A tryptophan on one helix of the target, a cyanobacterial TPR repeat-containing protein, lay against both helices of the starting 67-residue minibinder. Around it stretched a helical site of aromatic, aliphatic and charged side chains.

Target sequence: MDSLFIDSLLEDLKNPEQTVRDQATRKIWHIWFQQKGVHGLSMIERSQKLMDSGEIAEAEALLTELINDQPDFAEAWNRRAFLYYTTGEYSKSLRDCRMVIQINPVHFGALHGLGLCYVAMGEYVEAIRAFHRALEIQPYSQVNQKLILECTFRLN

Starting binder sequence: MTEEKKEELLFVKMELRELKGFAAIMLRQAARSGSGRSSSEVEEEAEELFDIAEEEVRRLIEEIEEQ

All structures were computer models, and all effects on binding were predicted from them, not measured. Each trial altered the template, meaning the best design up to that point.

## Trial 1: Ser33 and Ile52

The binder received isoleucine in place of Ser33 and arginine in place of Ile52, and predicted binding was severely impaired. Ser33 had no regular partner, while Ile52 had rested against the target's Gln142. The variant could not be placed reliably, and neither change could be singled out as the cause.

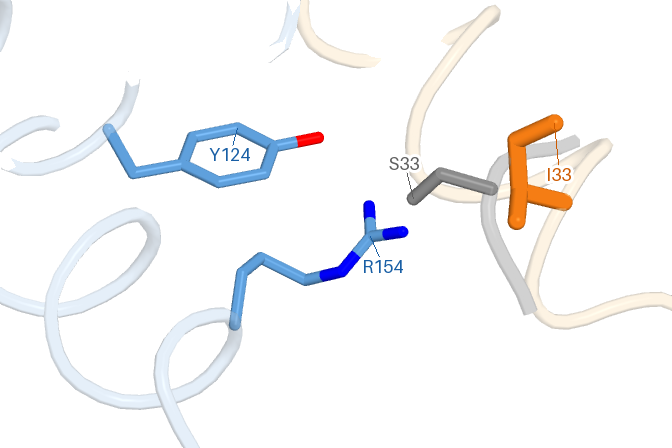
Isoleucine (orange) in place of Ser33 (gray), overlaid on the earlier pose, with target residues Tyr124 and Arg154 (blue). The close-ups each come from a single predicted structure, whose polar contacts are dashed; the text counts only contacts that most of the models share.

## Trial 2: Phe22 and Glu63

Histidine in place of Phe22 with lysine in place of Glu63 seemed highly unfavorable to modelled binding. Phe22 had nestled among the target's Phe82, Tyr85 and Leu116, and Glu63 had paired with target Arg26. No convincing complex emerged, perhaps because histidine was too polar for that patch or lysine repelled the arginine.

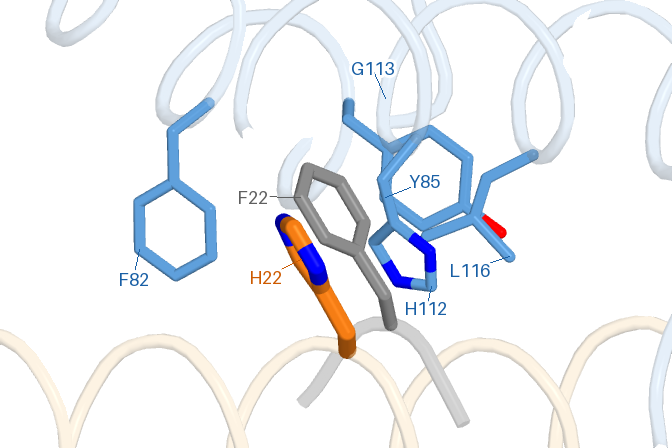
Histidine in place of Phe22, with target Phe82, Tyr85, His112 and Leu116.

## Trial 3: Arg17 and Leu49

Glutamine in place of Arg17 and glutamate in place of Leu49 were predicted to make the design bind worse. Arg17 had formed a salt bridge with target Asp52, and Leu49 had leaned on target Lys146. The new binding mode was uncertain, and the loss of either the charge pair or the nonpolar contact could have been responsible.

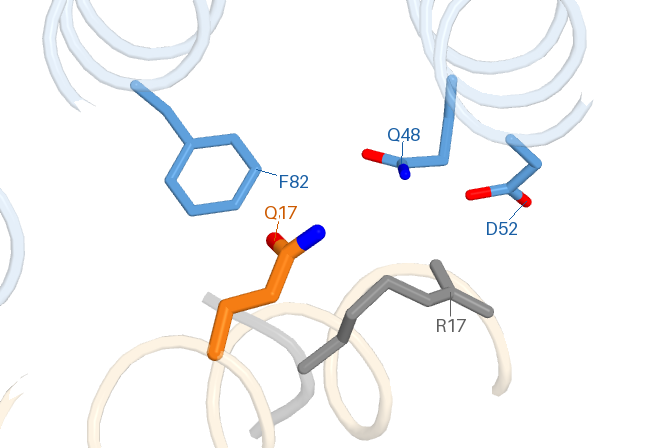
Glutamine in place of Arg17, with target Gln48, Asp52 and Phe82.

## Trial 4: Ser33 and Leu60

Computationally, the binder carrying phenylalanine in place of Ser33 and tyrosine in place of Leu60 bound far less favorably than the template. Ser33 had been free of lasting contacts, whereas Leu60 had met the target's Asp22 and Trp29. Tyrosine may have crowded that spot, but there was no dependable structure or separate test to confirm it.

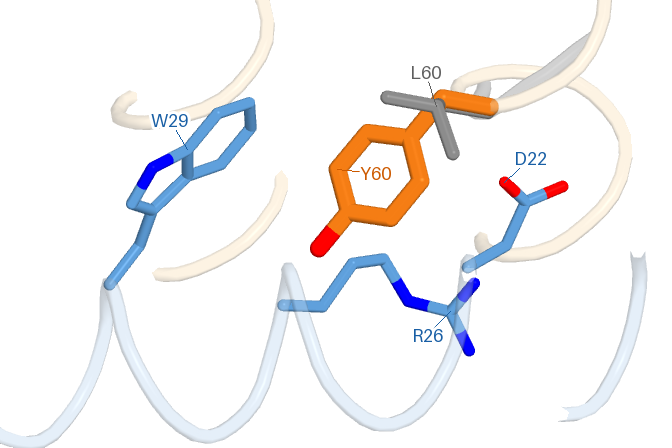
Tyrosine in place of Leu60, overlaid on the earlier pose, with target Asp22, Arg26 and Trp29.

## Trial 5: Arg37

The binder bearing isoleucine in place of Arg37 underperformed the template in the predictions. From the second helix, Arg37 had made a salt bridge to target Glu150 and lain against target Phe153. Isoleucine cannot pair with an acid, which plausibly explained the decline, although the variant's placement was unresolved.

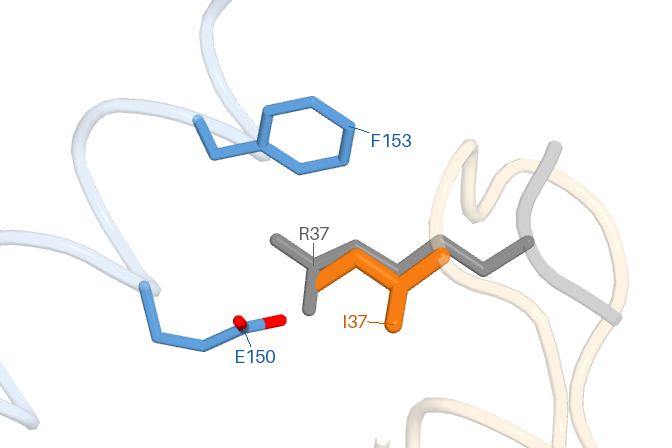
Isoleucine in place of Arg37, with target Glu150 and Phe153.

## Trial 6: Glu41

The binder was given arginine in place of Glu41, and predicted binding was enhanced. Glu41 had lacked a stable partner, but Arg41 reached the target's Glu150 and Phe153, taking over the salt bridge and packing from binder Arg37. Since those contacts merely changed hands, the benefit may have come from removing a negative charge near Glu150. This variant became the template.

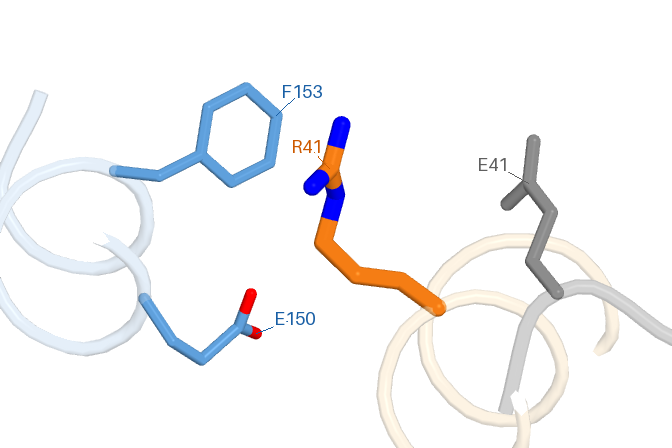
Arginine in place of Glu41, the old binder overlaid on the new pose, with target Glu150 and Phe153.

## Trial 7: Phe11

Isoleucine in place of Phe11 appeared favorable to computed binding. Set in the first helix, it kept the ring's contacts with target Trp29, His30 and Phe33, while target Leu41 was met by binder Glu7 and Leu10 instead. Binder Glu18 also gained a salt bridge to target Arg79. A smaller hydrophobic side chain may have let the helix settle more comfortably. The change was kept.

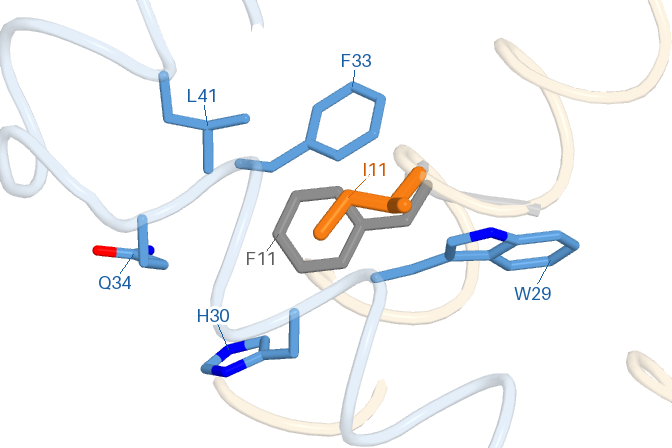
Isoleucine in place of Phe11, with target Trp29, His30, Phe33 and Leu41.

## Trial 8: Arg37 and Leu60

Glutamate in place of Arg37 and methionine in place of Leu60 made the design bind better in the models. Position 37, disengaged since Arg41 arrived, stayed that way. Met60 retained leucine's contacts with target Asp22, Arg26 and Trp29 and extended to Thr25. Its flexible chain may have fitted that surface better, though it was never tested alone. Both changes were carried forward.

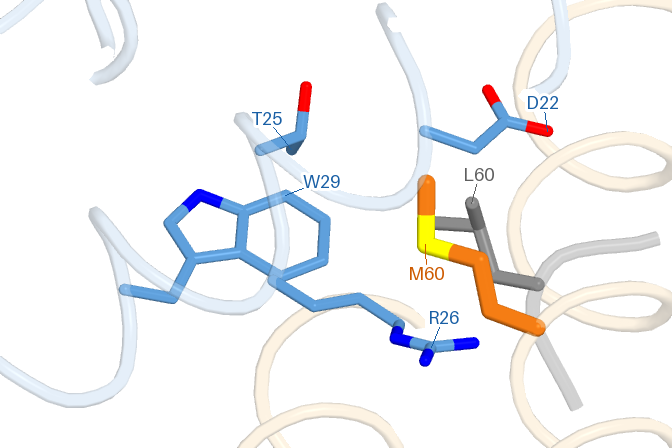
Methionine in place of Leu60, with target Asp22, Thr25, Arg26 and Trp29.

## Trial 9: Leu49

In the calculations, the binder with aspartate in place of Leu49 compared very poorly with the template. Leu49 had covered the target's Lys146 and Leu147, and the variant found no well-defined position. Despite the lysine's charge, this spot probably called for nonpolar contact, which a short acid could not supply.

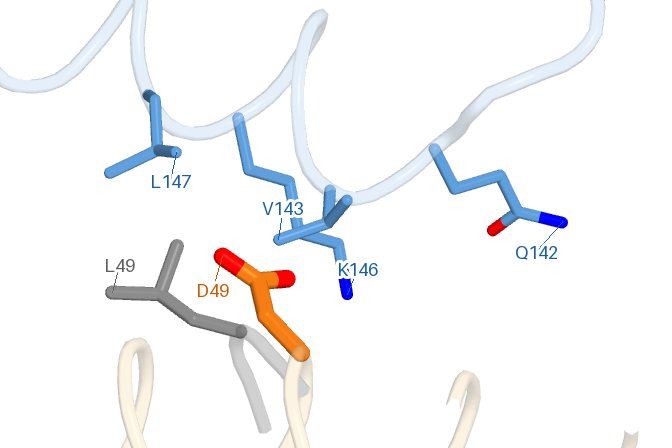
Aspartate in place of Leu49, overlaid on the earlier pose, with target Gln142, Val143, Lys146 and Leu147.

## Trial 10: Ile11 and Arg17

The binder bearing methionine in place of Ile11 and glycine in place of Arg17 fell short of the template in predicted binding. Met11 still touched target Trp29, His30 and Phe33 but missed Leu41. Gly17 gave up arginine's hold on target Gln48 and Asp52, and glycine also tends to loosen helices. Either change could have contributed.

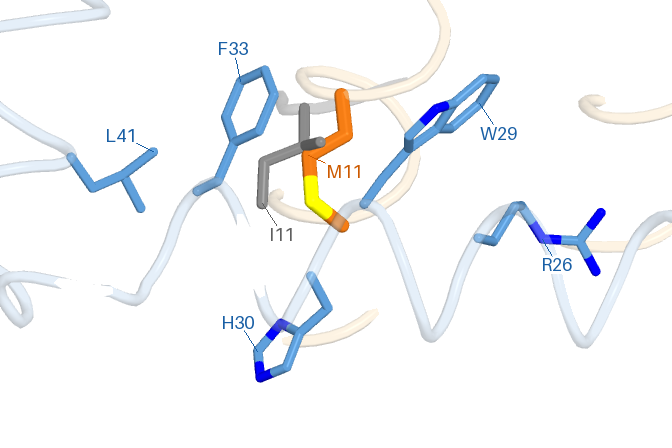
Methionine in place of Ile11, with target Trp29, His30, Phe33 and Leu41.

## Trial 11: Ile11

The binder took aspartate in place of Ile11, and a large drop in predicted binding followed. Ile11 had sat among the target's Trp29, His30, Phe33 and Leu41, whereas the variant had no trustworthy bound arrangement. Burying a charge in this largely hydrophobic cluster was probably too costly.

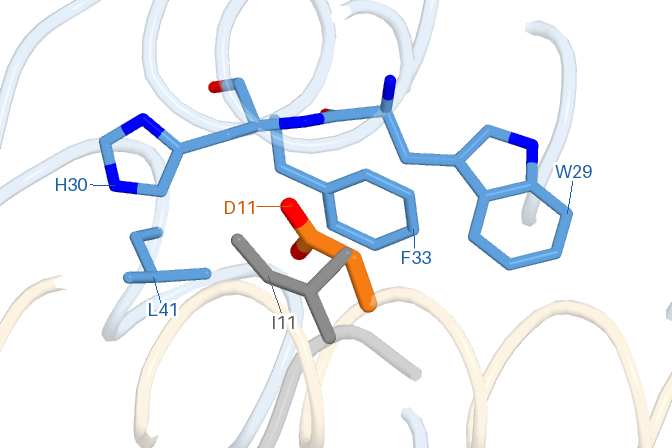
Aspartate in place of Ile11, overlaid on the earlier pose, with target Trp29, His30, Phe33 and Leu41.

## Trial 12: Ile11 and Phe22

Histidine in place of Ile11 with isoleucine in place of Phe22 looked strongly unfavorable to modelled binding. Ile11 had occupied the cluster around target Trp29, and Phe22 had engaged target Phe82, Tyr85, His112 and Leu116. No clear complex resulted. Added polarity in the first patch and a missing ring in the second were both possible causes.

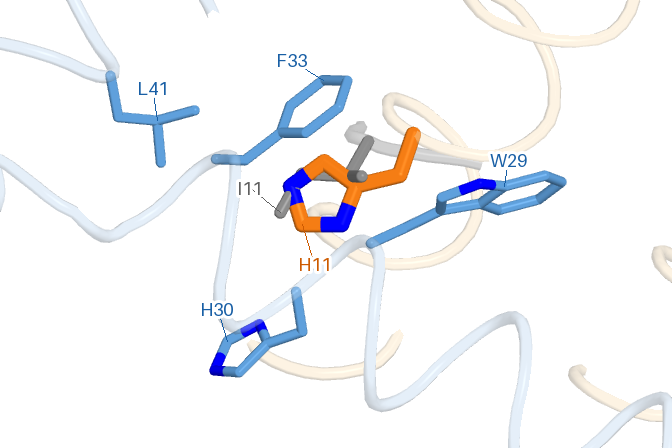
Histidine in place of Ile11, with target Trp29, His30, Phe33 and Leu41.

## Trial 13: Met14 and Leu49

Leucine in place of Met14 and isoleucine in place of Leu49 were predicted to make the design bind better. Leu14 stayed on target Phe33 and Gln48 but left Ile44, and Ile49 preserved the contacts with target Lys146 and Leu147. Nearby, binder Phe50 gained target Leu116, and binder Ala53 gained target Val143. The pair may thus have helped by reseating the second helix, and both changes entered the template.

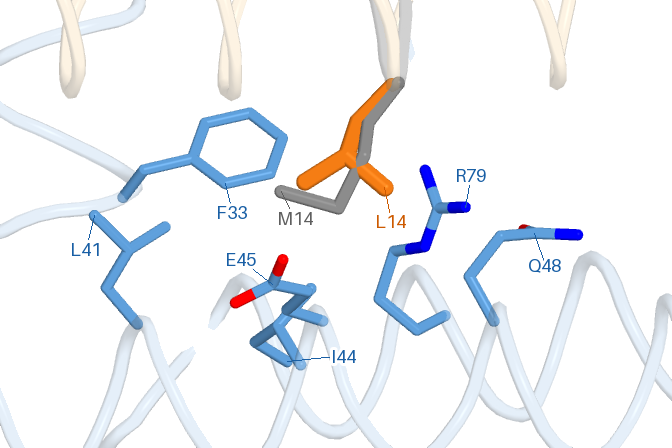
Leucine in place of Met14, with target Phe33, Ile44, Gln48 and their neighbors.

## Trial 14: Phe50

Computationally, the binder carrying isoleucine in place of Phe50 bound less well than the template. The ring had spanned the target's His112, Leu116 and Val143, but isoleucine made no lasting contact, and binder Ala53 also lost Val143. The shorter side chain apparently lacked the reach.

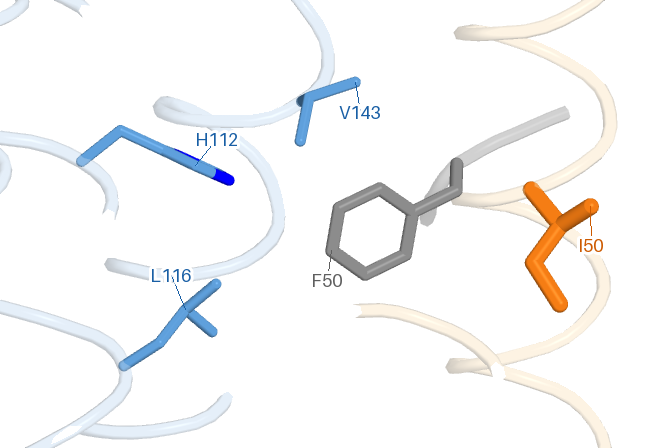
Isoleucine in place of Phe50, with target His112, Leu116 and Val143.

## Trial 15: Ile25 and Arg58

The binder bearing valine in place of Ile25 and lysine in place of Arg58 performed much like the template in the predictions. Valine touched target Tyr85 and Thr86 as isoleucine had, and neither side chain at binder position 58 consistently met the target. These conservative changes were not retained.

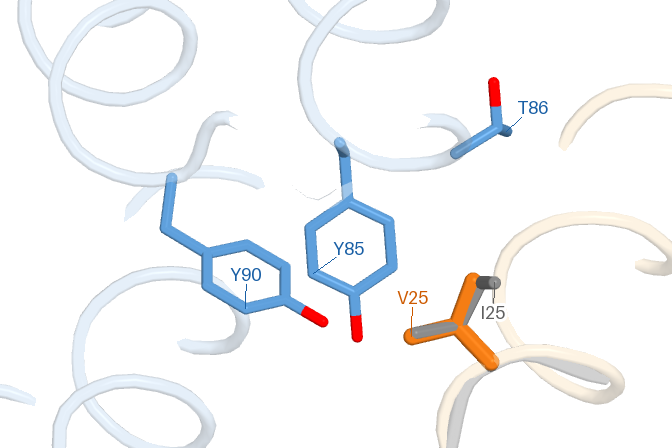
Valine in place of Ile25, with target Tyr85, Thr86 and Tyr90.

## Trial 16: Arg17

The binder received phenylalanine in place of Arg17, and predicted binding was greatly impaired. The ring still lay on target Gln48 but could not replace the salt bridge to target Asp52. Binder Phe50 also came away from target His112, Leu116 and Val143, suggesting that the charge pair had helped align the wider interface.

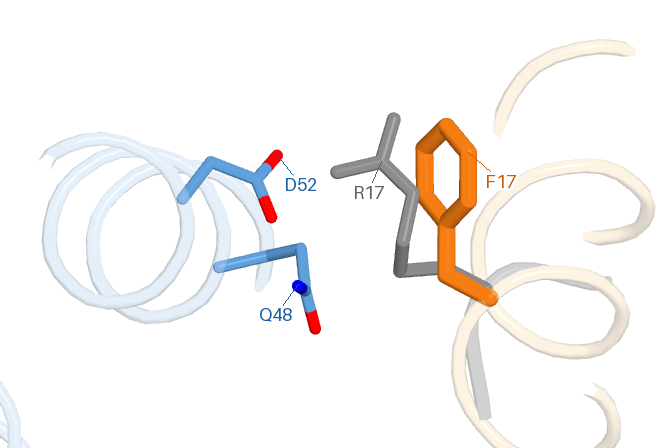
Phenylalanine in place of Arg17, with target Gln48 and Asp52.

## Trial 17: Arg41

Proline in place of Arg41 seemed inconsequential for computed binding and was not adopted. In this template Arg41 rested on target Phe153 without its earlier salt bridge, and proline only grazed target Glu150 and Arg154. This fitted the idea that being rid of glutamate here mattered more than having arginine.

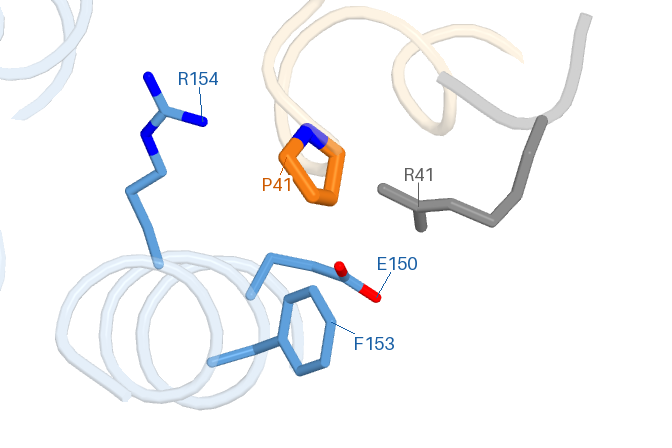
Proline in place of Arg41, the old binder overlaid on the new pose, with target Glu150, Phe153 and Arg154.

## Trial 18: Arg41 and Met60

Isoleucine in place of Arg41 and asparagine in place of Met60 made the design bind worse in the models. Ile41 exchanged target Phe153 for Val119 and Glu150. Asn60 hydrogen-bonded to target Arg26 but surrendered methionine's packing across Asp22, Thr25, Arg26 and Trp29. Given the tolerance for proline at binder position 41, asparagine was the likelier cause, though it was not isolated.

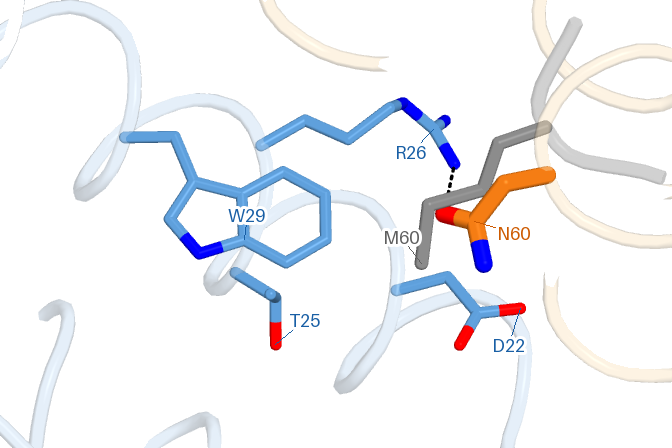
Asparagine in place of Met60, with target Asp22, Thr25, Arg26 and Trp29.

## The resulting design

The best design came from trial 13 and was predicted to bind far better than the start. It had acquired Ile11, Leu14, Glu37, Arg41, Ile49 and Met60.

Final binder sequence: MTEEKKEELLIVKLELRELKGFAAIMLRQAARSGSGESSSRVEEEAEEIFDIAEEEVRRMIEEIEEQ

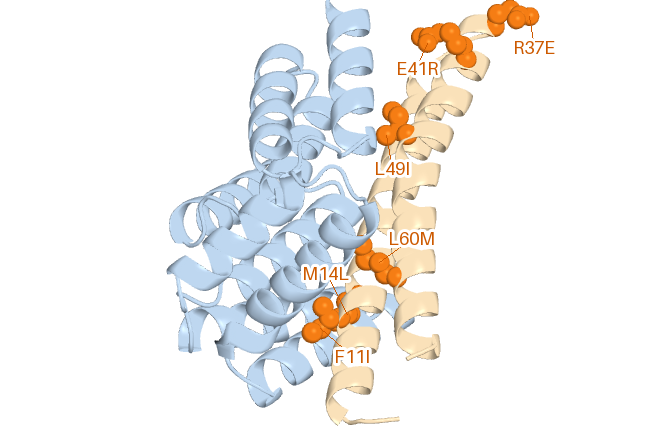
The final complex, with the target pale blue, the binder pale orange and the side chains that differ from the start as orange spheres.

On the binder's first helix, the predictions favored a compact hydrophobic residue at 11, against target Trp29 and Phe33, and arginine at 17, paired with target Asp52. On the second, they favored phenylalanine at 50, reaching target His112, Leu116 and Val143, and a branched aliphatic residue at 49, against target Lys146 and Leu147. Paired changes gave softer support for leucine at binder position 14, phenylalanine at 22 against target Phe82 and Tyr85, and methionine at 60 beside target Trp29.

The predictions disfavored acids at binder positions 11 and 49, glutamate at 41 near target Glu150, and the loss of Arg17. Variants that included tyrosine or asparagine at 60 also fared poorly. Binder Arg37 appeared dispensable only after Arg41 had taken over its contacts.